Student: The site on this target, the sulfur reduction protein DsrE from a Candidatus Bathyarchaeota archaeon, mixes acidic side chains with tyrosines and aliphatic groups. How can a nanobody cover the greasy parts without stranding charges away from water?

Target sequence: MVKILIVISKPPSSRVVDGFYITLGIVGEVEVNIILIDDGVYCAIRGQKGLNMPSVEDCIYSLYPEARVYAYKSSLVSRGVEPIEIVEIVKTIDEDEALKLIRSSEVIINI

Starting nanobody: QVQLQESGGGLVQPGGSLRLSCAASGTASSLLAAGWYRQAPGKERELVASINVGSSAYYAESVEGRFTISRDNVKNTLYLQMNSLKPEDTAMYYCRDFFTGSWGQGTQVTVSS

Computed backbone of the complex, before any changes:
Amino acid sequence: MVKILIVISKPPSSRVVDGFYITLGIVGEVEVNIILIDDGVYCAIRGQKGLNMPSVEDCIYSLYPEARVYAYKSSLVSRGVEPIEIVEIVKTIDEDEALKLIRSSEVIINI
Amino acid sequence: QVQLQESGGGLVQPGGSLRLSCAASGTASSLLAAGWYRQAPGKERELVASINVGSSAYYAESVEGRFTISRDNVKNTLYLQMNSLKPEDTAMYYCRDFFTGSWGQGTQVTVSS
């Protein structure tokens, strides 16, 4: 099974949400993991819900556990985001774990 | 738009059970991925349980083993079976549709002796 890594480096937006929903359409065909880096780690902050609009948090729970979402620890720390602020099912990973994830992936897509 | 209505809340003693329902009206694509949130007085709304399109469920650690989320696609209804209820489960419970971002109005659950 092809292993895809989706890299998100931009903060929450309708395009990021759309990218998550497109991911939902393929998770049964391929193995998908999502890593949040740089400003993308803001996508992991819980409680960012608009009225009558799906949020990144909704997408994360809609994908779980078929596509796992990871947040890069260095990016969280440099932005002052504490673990209590993050959606519970997003796993925080260090550099070694991130490199393992990258090395095990056959396709890398930047969004 | 999807309209969501919760029901099944009430007053119950510790150790008791309640079954919450969330009925969706509107589009046929309601509650394909959805969850139950709760908000206790003075606290932020938190996810309690979710169910994805493939019917895989997630549970917050505080309720795992006691609560069960389920869905009836024919009735467009989401359920939360709550067993072994504790006073700390006291909250307003809300249903959310993850594809539309719609909220229900909430149903109160009060666990007290």

Tutor: It has to balance packing with polar pairing. At the start, its Arg96 forms a salt bridge with target Asp58, its Asn52 and Ser56 hydrogen-bond to target Glu66, and its Leu47, Tyr58 and Phe98 lie against target Tyr61. All structures and effects here come from computation, not experiment. Numbering runs sequentially along each chain, without an antibody scheme.

Student: Replacements are in the nanobody, each made on the best design so far, the baseline. What does A33T in CDR1 do?

Tutor: It is predicted to destabilize the complex greatly, leaving no reliable binding geometry. Ala33 rests against target Ser62, where a branched threonine may lack room.

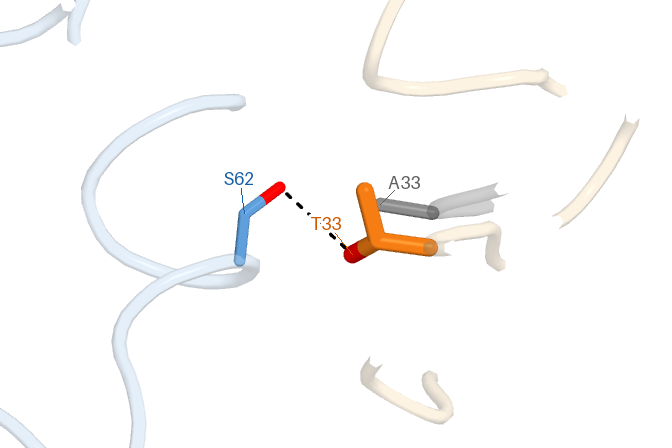
A33T beside target Ser62, with the old side chain gray, the new one orange and target residues blue. The close-ups each come from a single predicted structure, whose polar contacts are dashed; the description keeps to bonds found in a majority of the models.

Student: And N52S with V53I, in CDR2?

Tutor: This pair is predicted to stabilize the complex and becomes the baseline. Ser52 gives up packing on target Ser62 but keeps hydrogen bonds to target Glu66 and the Tyr64 backbone. Ile53 packs against target Leu24, which valine only grazes, and gains a backbone hydrogen bond with Ser62. Longer hydrophobic reach may help, though the replacements share the credit.

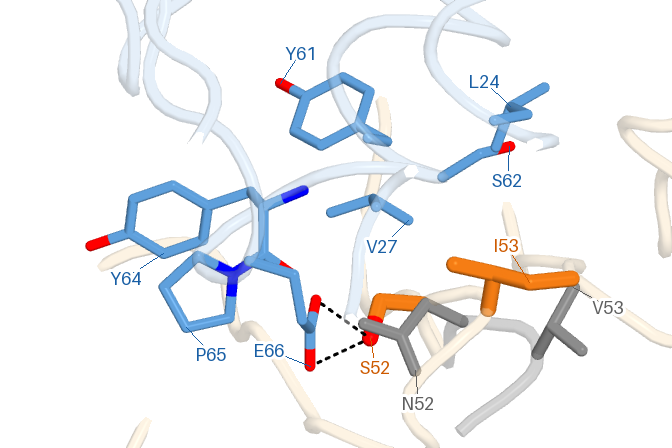
N52S and V53I near target Leu24, Ser62, Tyr64 and Glu66.

Student: What about S52R, G54K, R96H and G101T?

Tutor: Severe destabilization is predicted, with no trustworthy pose. Positive charge might seem suited to target Glu66, but arginine is far bigger than Ser52, and histidine is a poor substitute in Arg96's salt bridge. Neither cause is isolated.

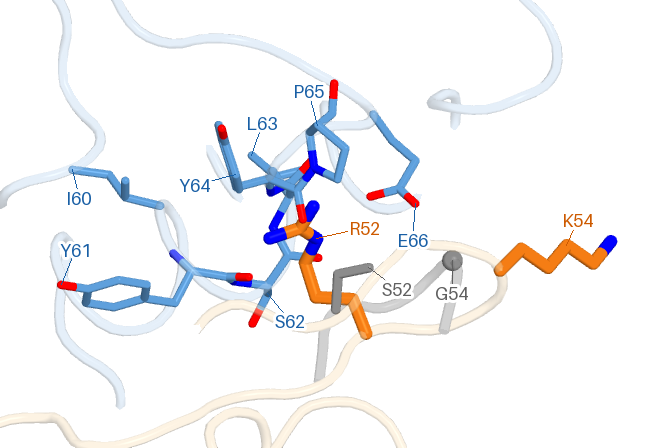
S52R and G54K laid onto the baseline pose, near target Tyr64 and Glu66.

Student: How do S50T, S56E, Y58F and F98W fare?

Tutor: They are predicted to destabilize the complex sharply, and the docking becomes uncertain. The nanobody's Glu56 could repel target Glu66, its Phe58 lacks the hydroxyl for bonding to target Glu88, and Trp98 could crowd target Tyr61.

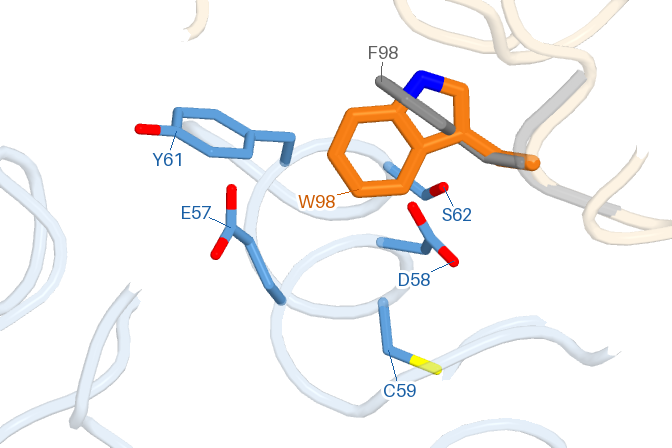
F98W superimposed on the baseline pose, beside target Asp58, Tyr61 and Ser62.

Student: Suppose S56R comes with T100N?

Tutor: The complex is predicted to be far less stable, with no dependable arrangement. Ser56 fits against target Pro65 while bonding to Glu66, a geometry arginine may not match despite its complementary charge. Thr100 in CDR3 makes only glancing contact, but its replacement could also matter.

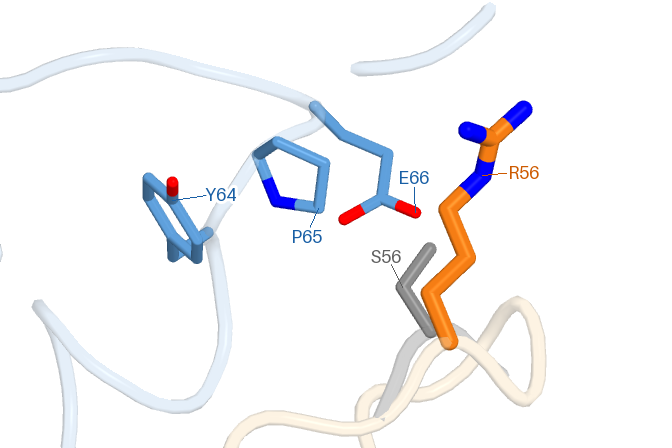
S56R placed on the baseline pose, near target Pro65 and Glu66.

Student: What happens with A33L, S50N, S52F and G54E?

Tutor: A large destabilization is predicted, without a credible pose. Leu33 and Phe52 add bulk where small residues meet the target, and phenylalanine cannot keep serine's side-chain hydrogen bonding. The nanobody's Glu54 would also bring like charge near target Glu66.

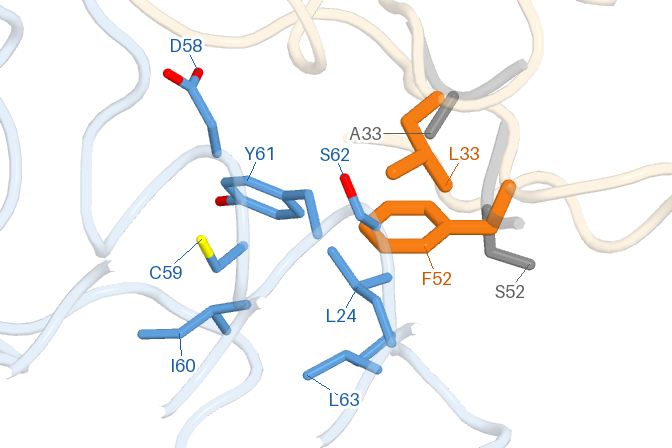
S52F and A33L overlaid on the baseline pose, around target Tyr61 and Ser62.

Student: And Y58W, F98D, F99N and G101K?

Tutor: These are predicted to destabilize the complex heavily, leaving its structure unsettled. One suspect is Asp98, which swaps a ring packed against target Asp58, Tyr61 and Ser62 for a carboxylate beside an acid.

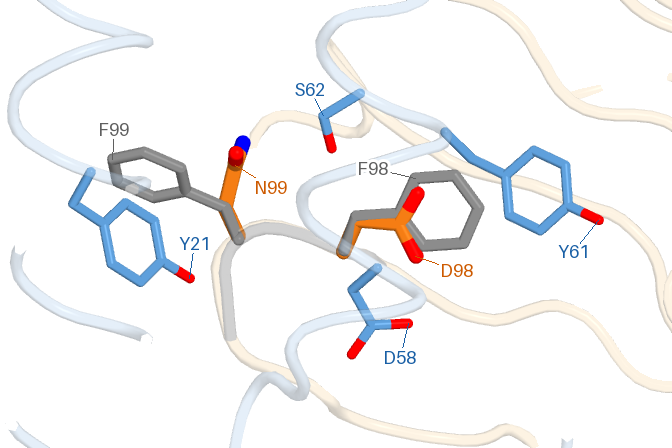
F98D and F99N set on the baseline pose, near target Tyr21, Asp58 and Tyr61.

Student: What does S50Y do alone?

Tutor: It is predicted to destabilize the complex greatly. Tyr50 does pack on target Tyr61, which serine only brushes. However, the nanobody's Tyr58 loses that same ring, its Tyr37 loses a hydrogen bond to target Glu57, and Phe98 leaves target Ser62. The new contact apparently displaces more valuable ones.

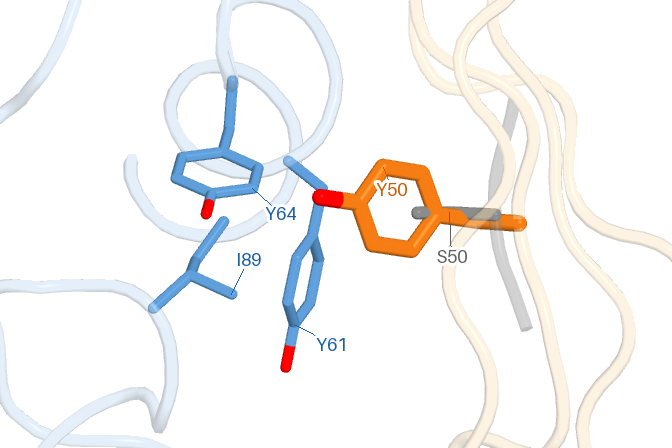
S50Y near target Tyr61, Tyr64 and Ile89.

Student: What of S50W with G101I?

Tutor: Again the prediction is strong destabilization, this time without a convincing pose. Tryptophan may crowd the area around target Tyr61 as tyrosine seems to, although Ile101 could contribute.

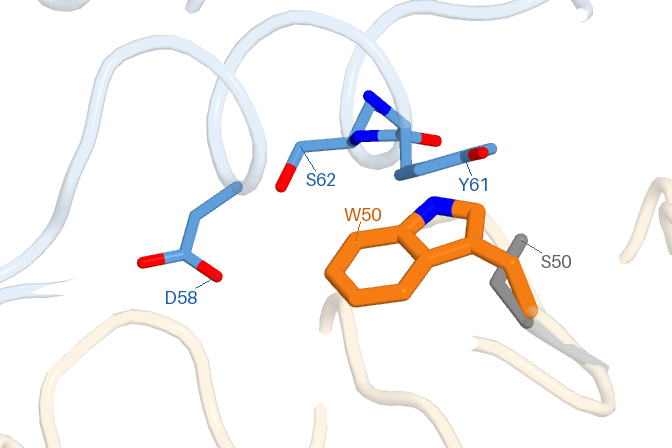
S50W laid onto the baseline pose, beside target Asp58, Tyr61 and Ser62.

Student: How about S52N with S56G?

Tutor: This variant is predicted to be much less stable as a complex. The nanobody's restored Asn52 keeps its hydrogen bonds and regains target Ser62, but Gly56 abandons target Pro65 and Glu66. Ile53 also loses target Leu24 and its backbone bond, suggesting that CDR2 shifts.

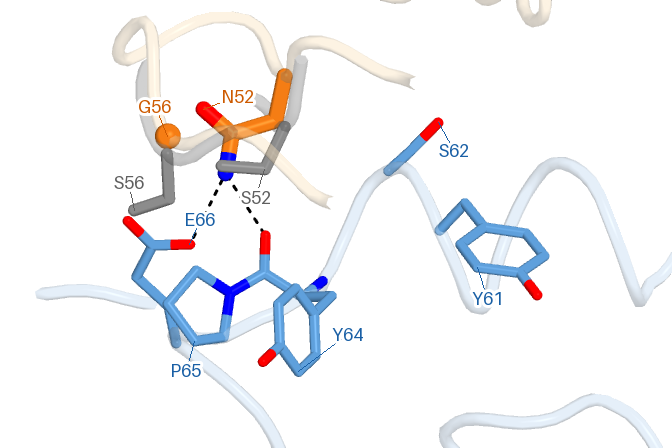
S52N and S56G near target Ser62, Pro65 and Glu66.

Student: What does F99L do in CDR3?

Tutor: It is predicted to stabilize the complex, so it joins the baseline. Phe99's backbone hydrogen bond to target Tyr21 disappears, and leucine only skims Tyr21, Leu24, Pro54 and Ser62. Arg96 gains a bond to the backbone of target Gly50. Perhaps the smaller residue lets the loop settle, but its own contacts do not explain the gain.

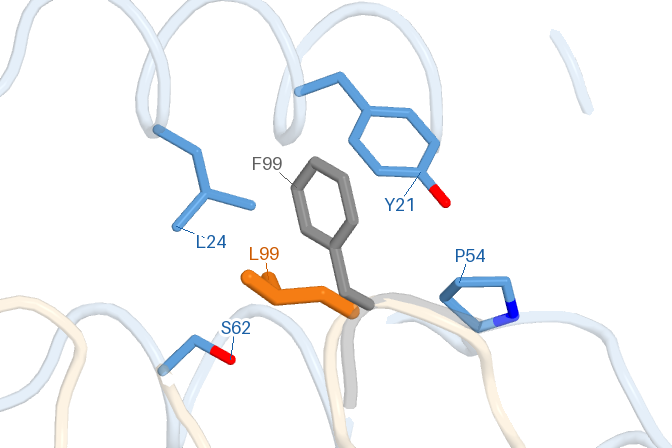
F99L among target Tyr21, Leu24, Pro54 and Ser62.

Student: And I53N?

Tutor: Predicted destabilization is large, and no clear pose remains. Asparagine is similar in size to isoleucine but polar, so the likely loss is hydrophobic packing on target Leu24.

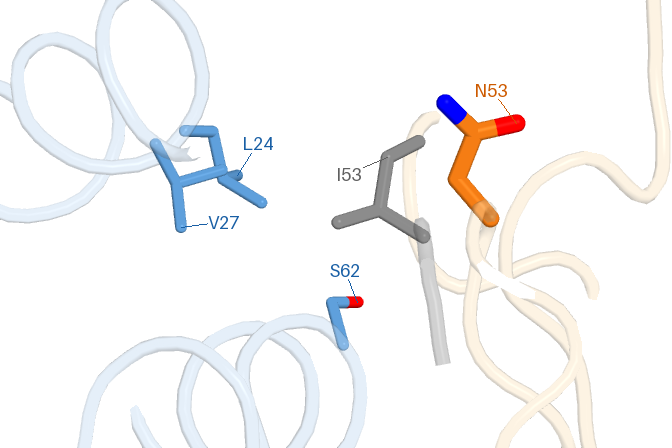
I53N superimposed on the baseline pose, near target Leu24, Val27 and Ser62.

Student: What about G54Y, S55M, S56Y and F98I?

Tutor: Together they are predicted to destabilize the complex severely, making its geometry doubtful. They enlarge consecutive CDR2 residues, including the serine bonded to target Glu66, and remove the ring against target Asp58 and Tyr61. The blame cannot be divided.

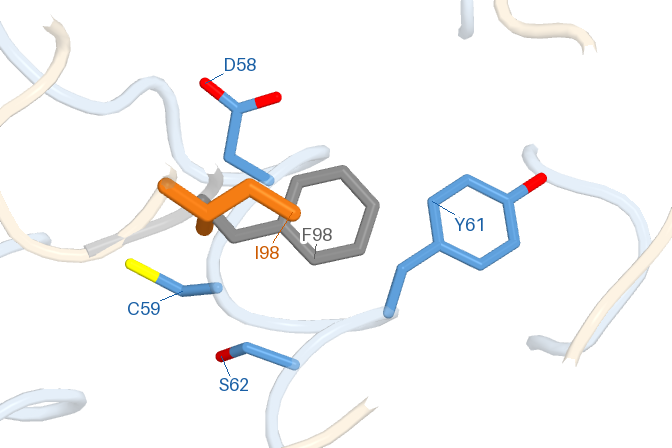
F98I beside target Asp58, Tyr61 and Ser62.

Student: How does G101K fare by itself?

Tutor: It is predicted to destabilize the complex greatly, with no reliable placement. In this baseline, Gly101 makes a backbone hydrogen bond with target Asn52. A long, charged side chain may fit poorly against that target loop.

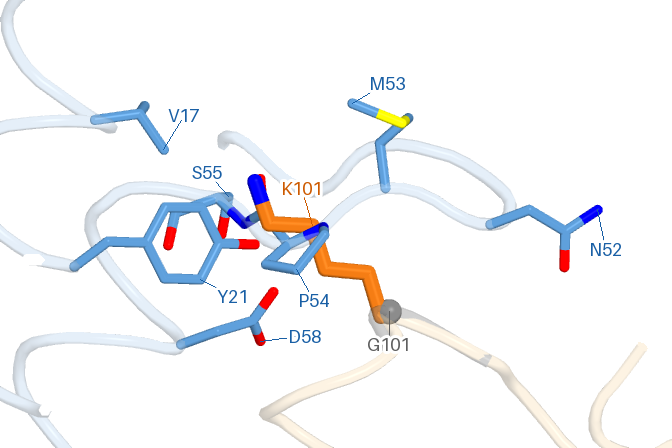
G101K overlaid on the baseline pose, near target Asn52, Met53 and Pro54.

Student: And S56A?

Tutor: The prediction is destabilization, though less drastic. Alanine still packs on target Pro65 but cannot bond to Glu66, which suggests the hydroxyl matters. Farther away, the bonds from Arg96 to target Gly50 and from Gly101 to target Asn52 also vanish.

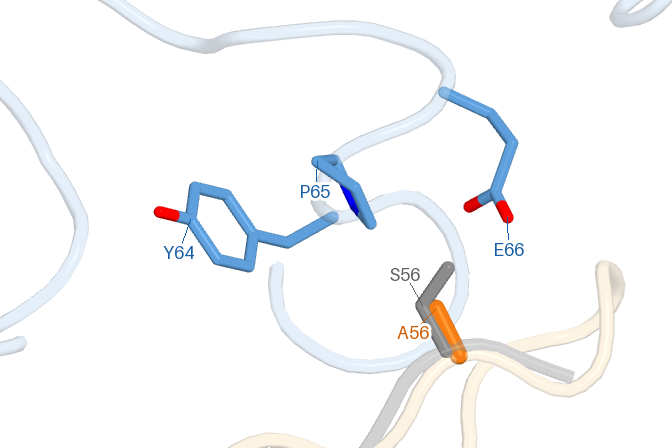
S56A beside target Tyr64, Pro65 and Glu66.

Student: What happens with A28S, I53Y, G54L and S55G?

Tutor: The set is predicted to stabilize the complex and is carried forward whole. Tyr53 keeps the packing on target Leu24 and the backbone bond with Ser62. Leu54 packs against target Val27 and Glu66, whereas glycine only brushes Glu66. Ser28 and Gly55 make no lasting contact. The added packing may outweigh the lost bonds from Ser52 to target Tyr64 and from Arg96 to target Gly50, though no replacement is isolated.

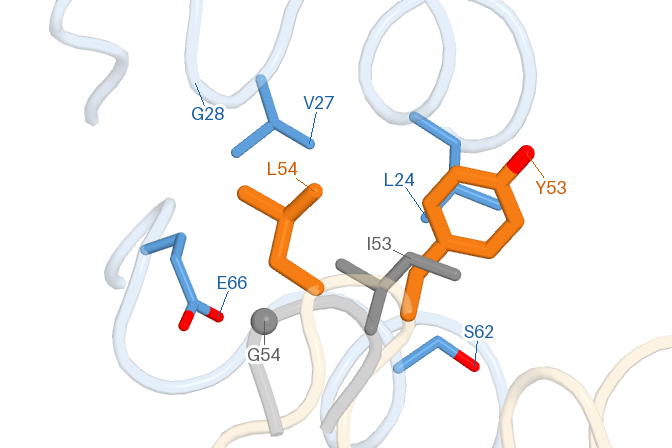
I53Y and G54L near target Leu24, Val27, Ser62 and Glu66.

Student: What about R96Y with G101V?

Tutor: Predicted stability is essentially unchanged, so the baseline stays. Tyr96 trades the salt bridge with target Asp58 for a hydrogen bond, and Val101 trades a backbone bond with target Asn52 for packing on Met53 and Pro54. Bonds from Tyr37 to target Glu57 and from Leu99 to target Tyr21 are lost. Gains and losses seem to cancel.

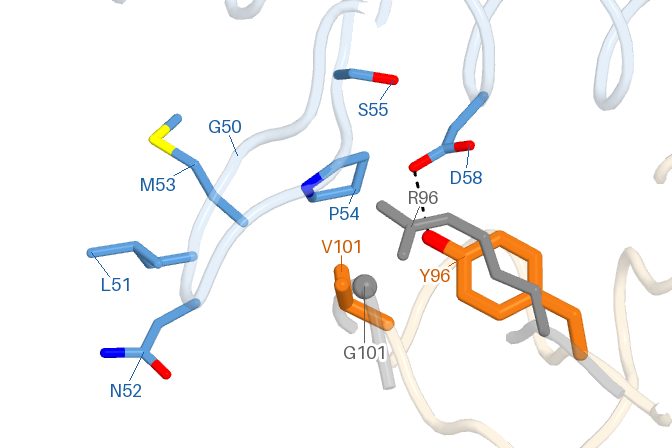
R96Y and G101V near target Asn52, Met53, Pro54 and Asp58.

Student: Which design comes out best?

Tutor: The one carrying A28S, N52S, V53Y, G54L, S55G and F99L. Its complex is confidently modelled and predicted to be far more stable than the starting one.

Final nanobody: QVQLQESGGGLVQPGGSLRLSCAASGTSSSLLAAGWYRQAPGKERELVASISYLGSAYYAESVEGRFTISRDNVKNTLYLQMNSLKPEDTAMYYCRDFLTGSWGQGTQVTVSS

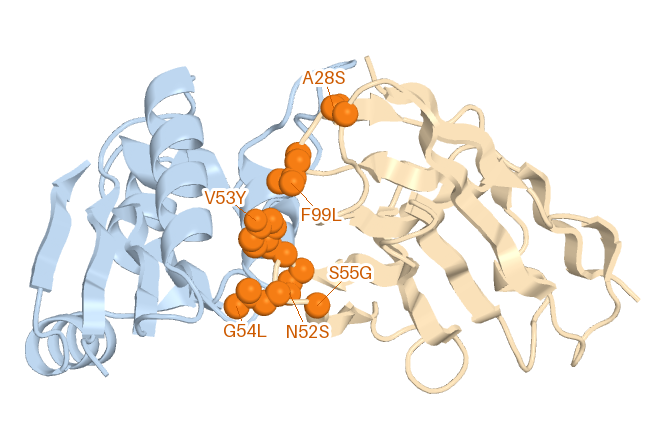
The final complex, with the target pale blue, the nanobody pale orange and side chains differing from the start as orange spheres.

Student: So what does this target want from a binder?

Tutor: The predictions favor hydrophobic packing alongside compact polar partners. Nanobody position 53 suits isoleucine or tyrosine against target Leu24, and the best design puts leucine at 54 against target Val27. Serines at 52 and 56 pair with target Glu66, and leucine is preferred to phenylalanine at 99.

The nanobody's Leu47, Tyr58 and Phe98 cover target Tyr61, while its Tyr37 bonds to target Glu57, though none is tested alone. Arg96 pairs with target Asp58, but tyrosine serves about equally when accompanied by Val101.

The predictions favor keeping nanobody positions 33 and 50 small. They argue against threonine at 33, large rings at 50, asparagine at 53, lysine at 101 and removing the hydroxyl at 56.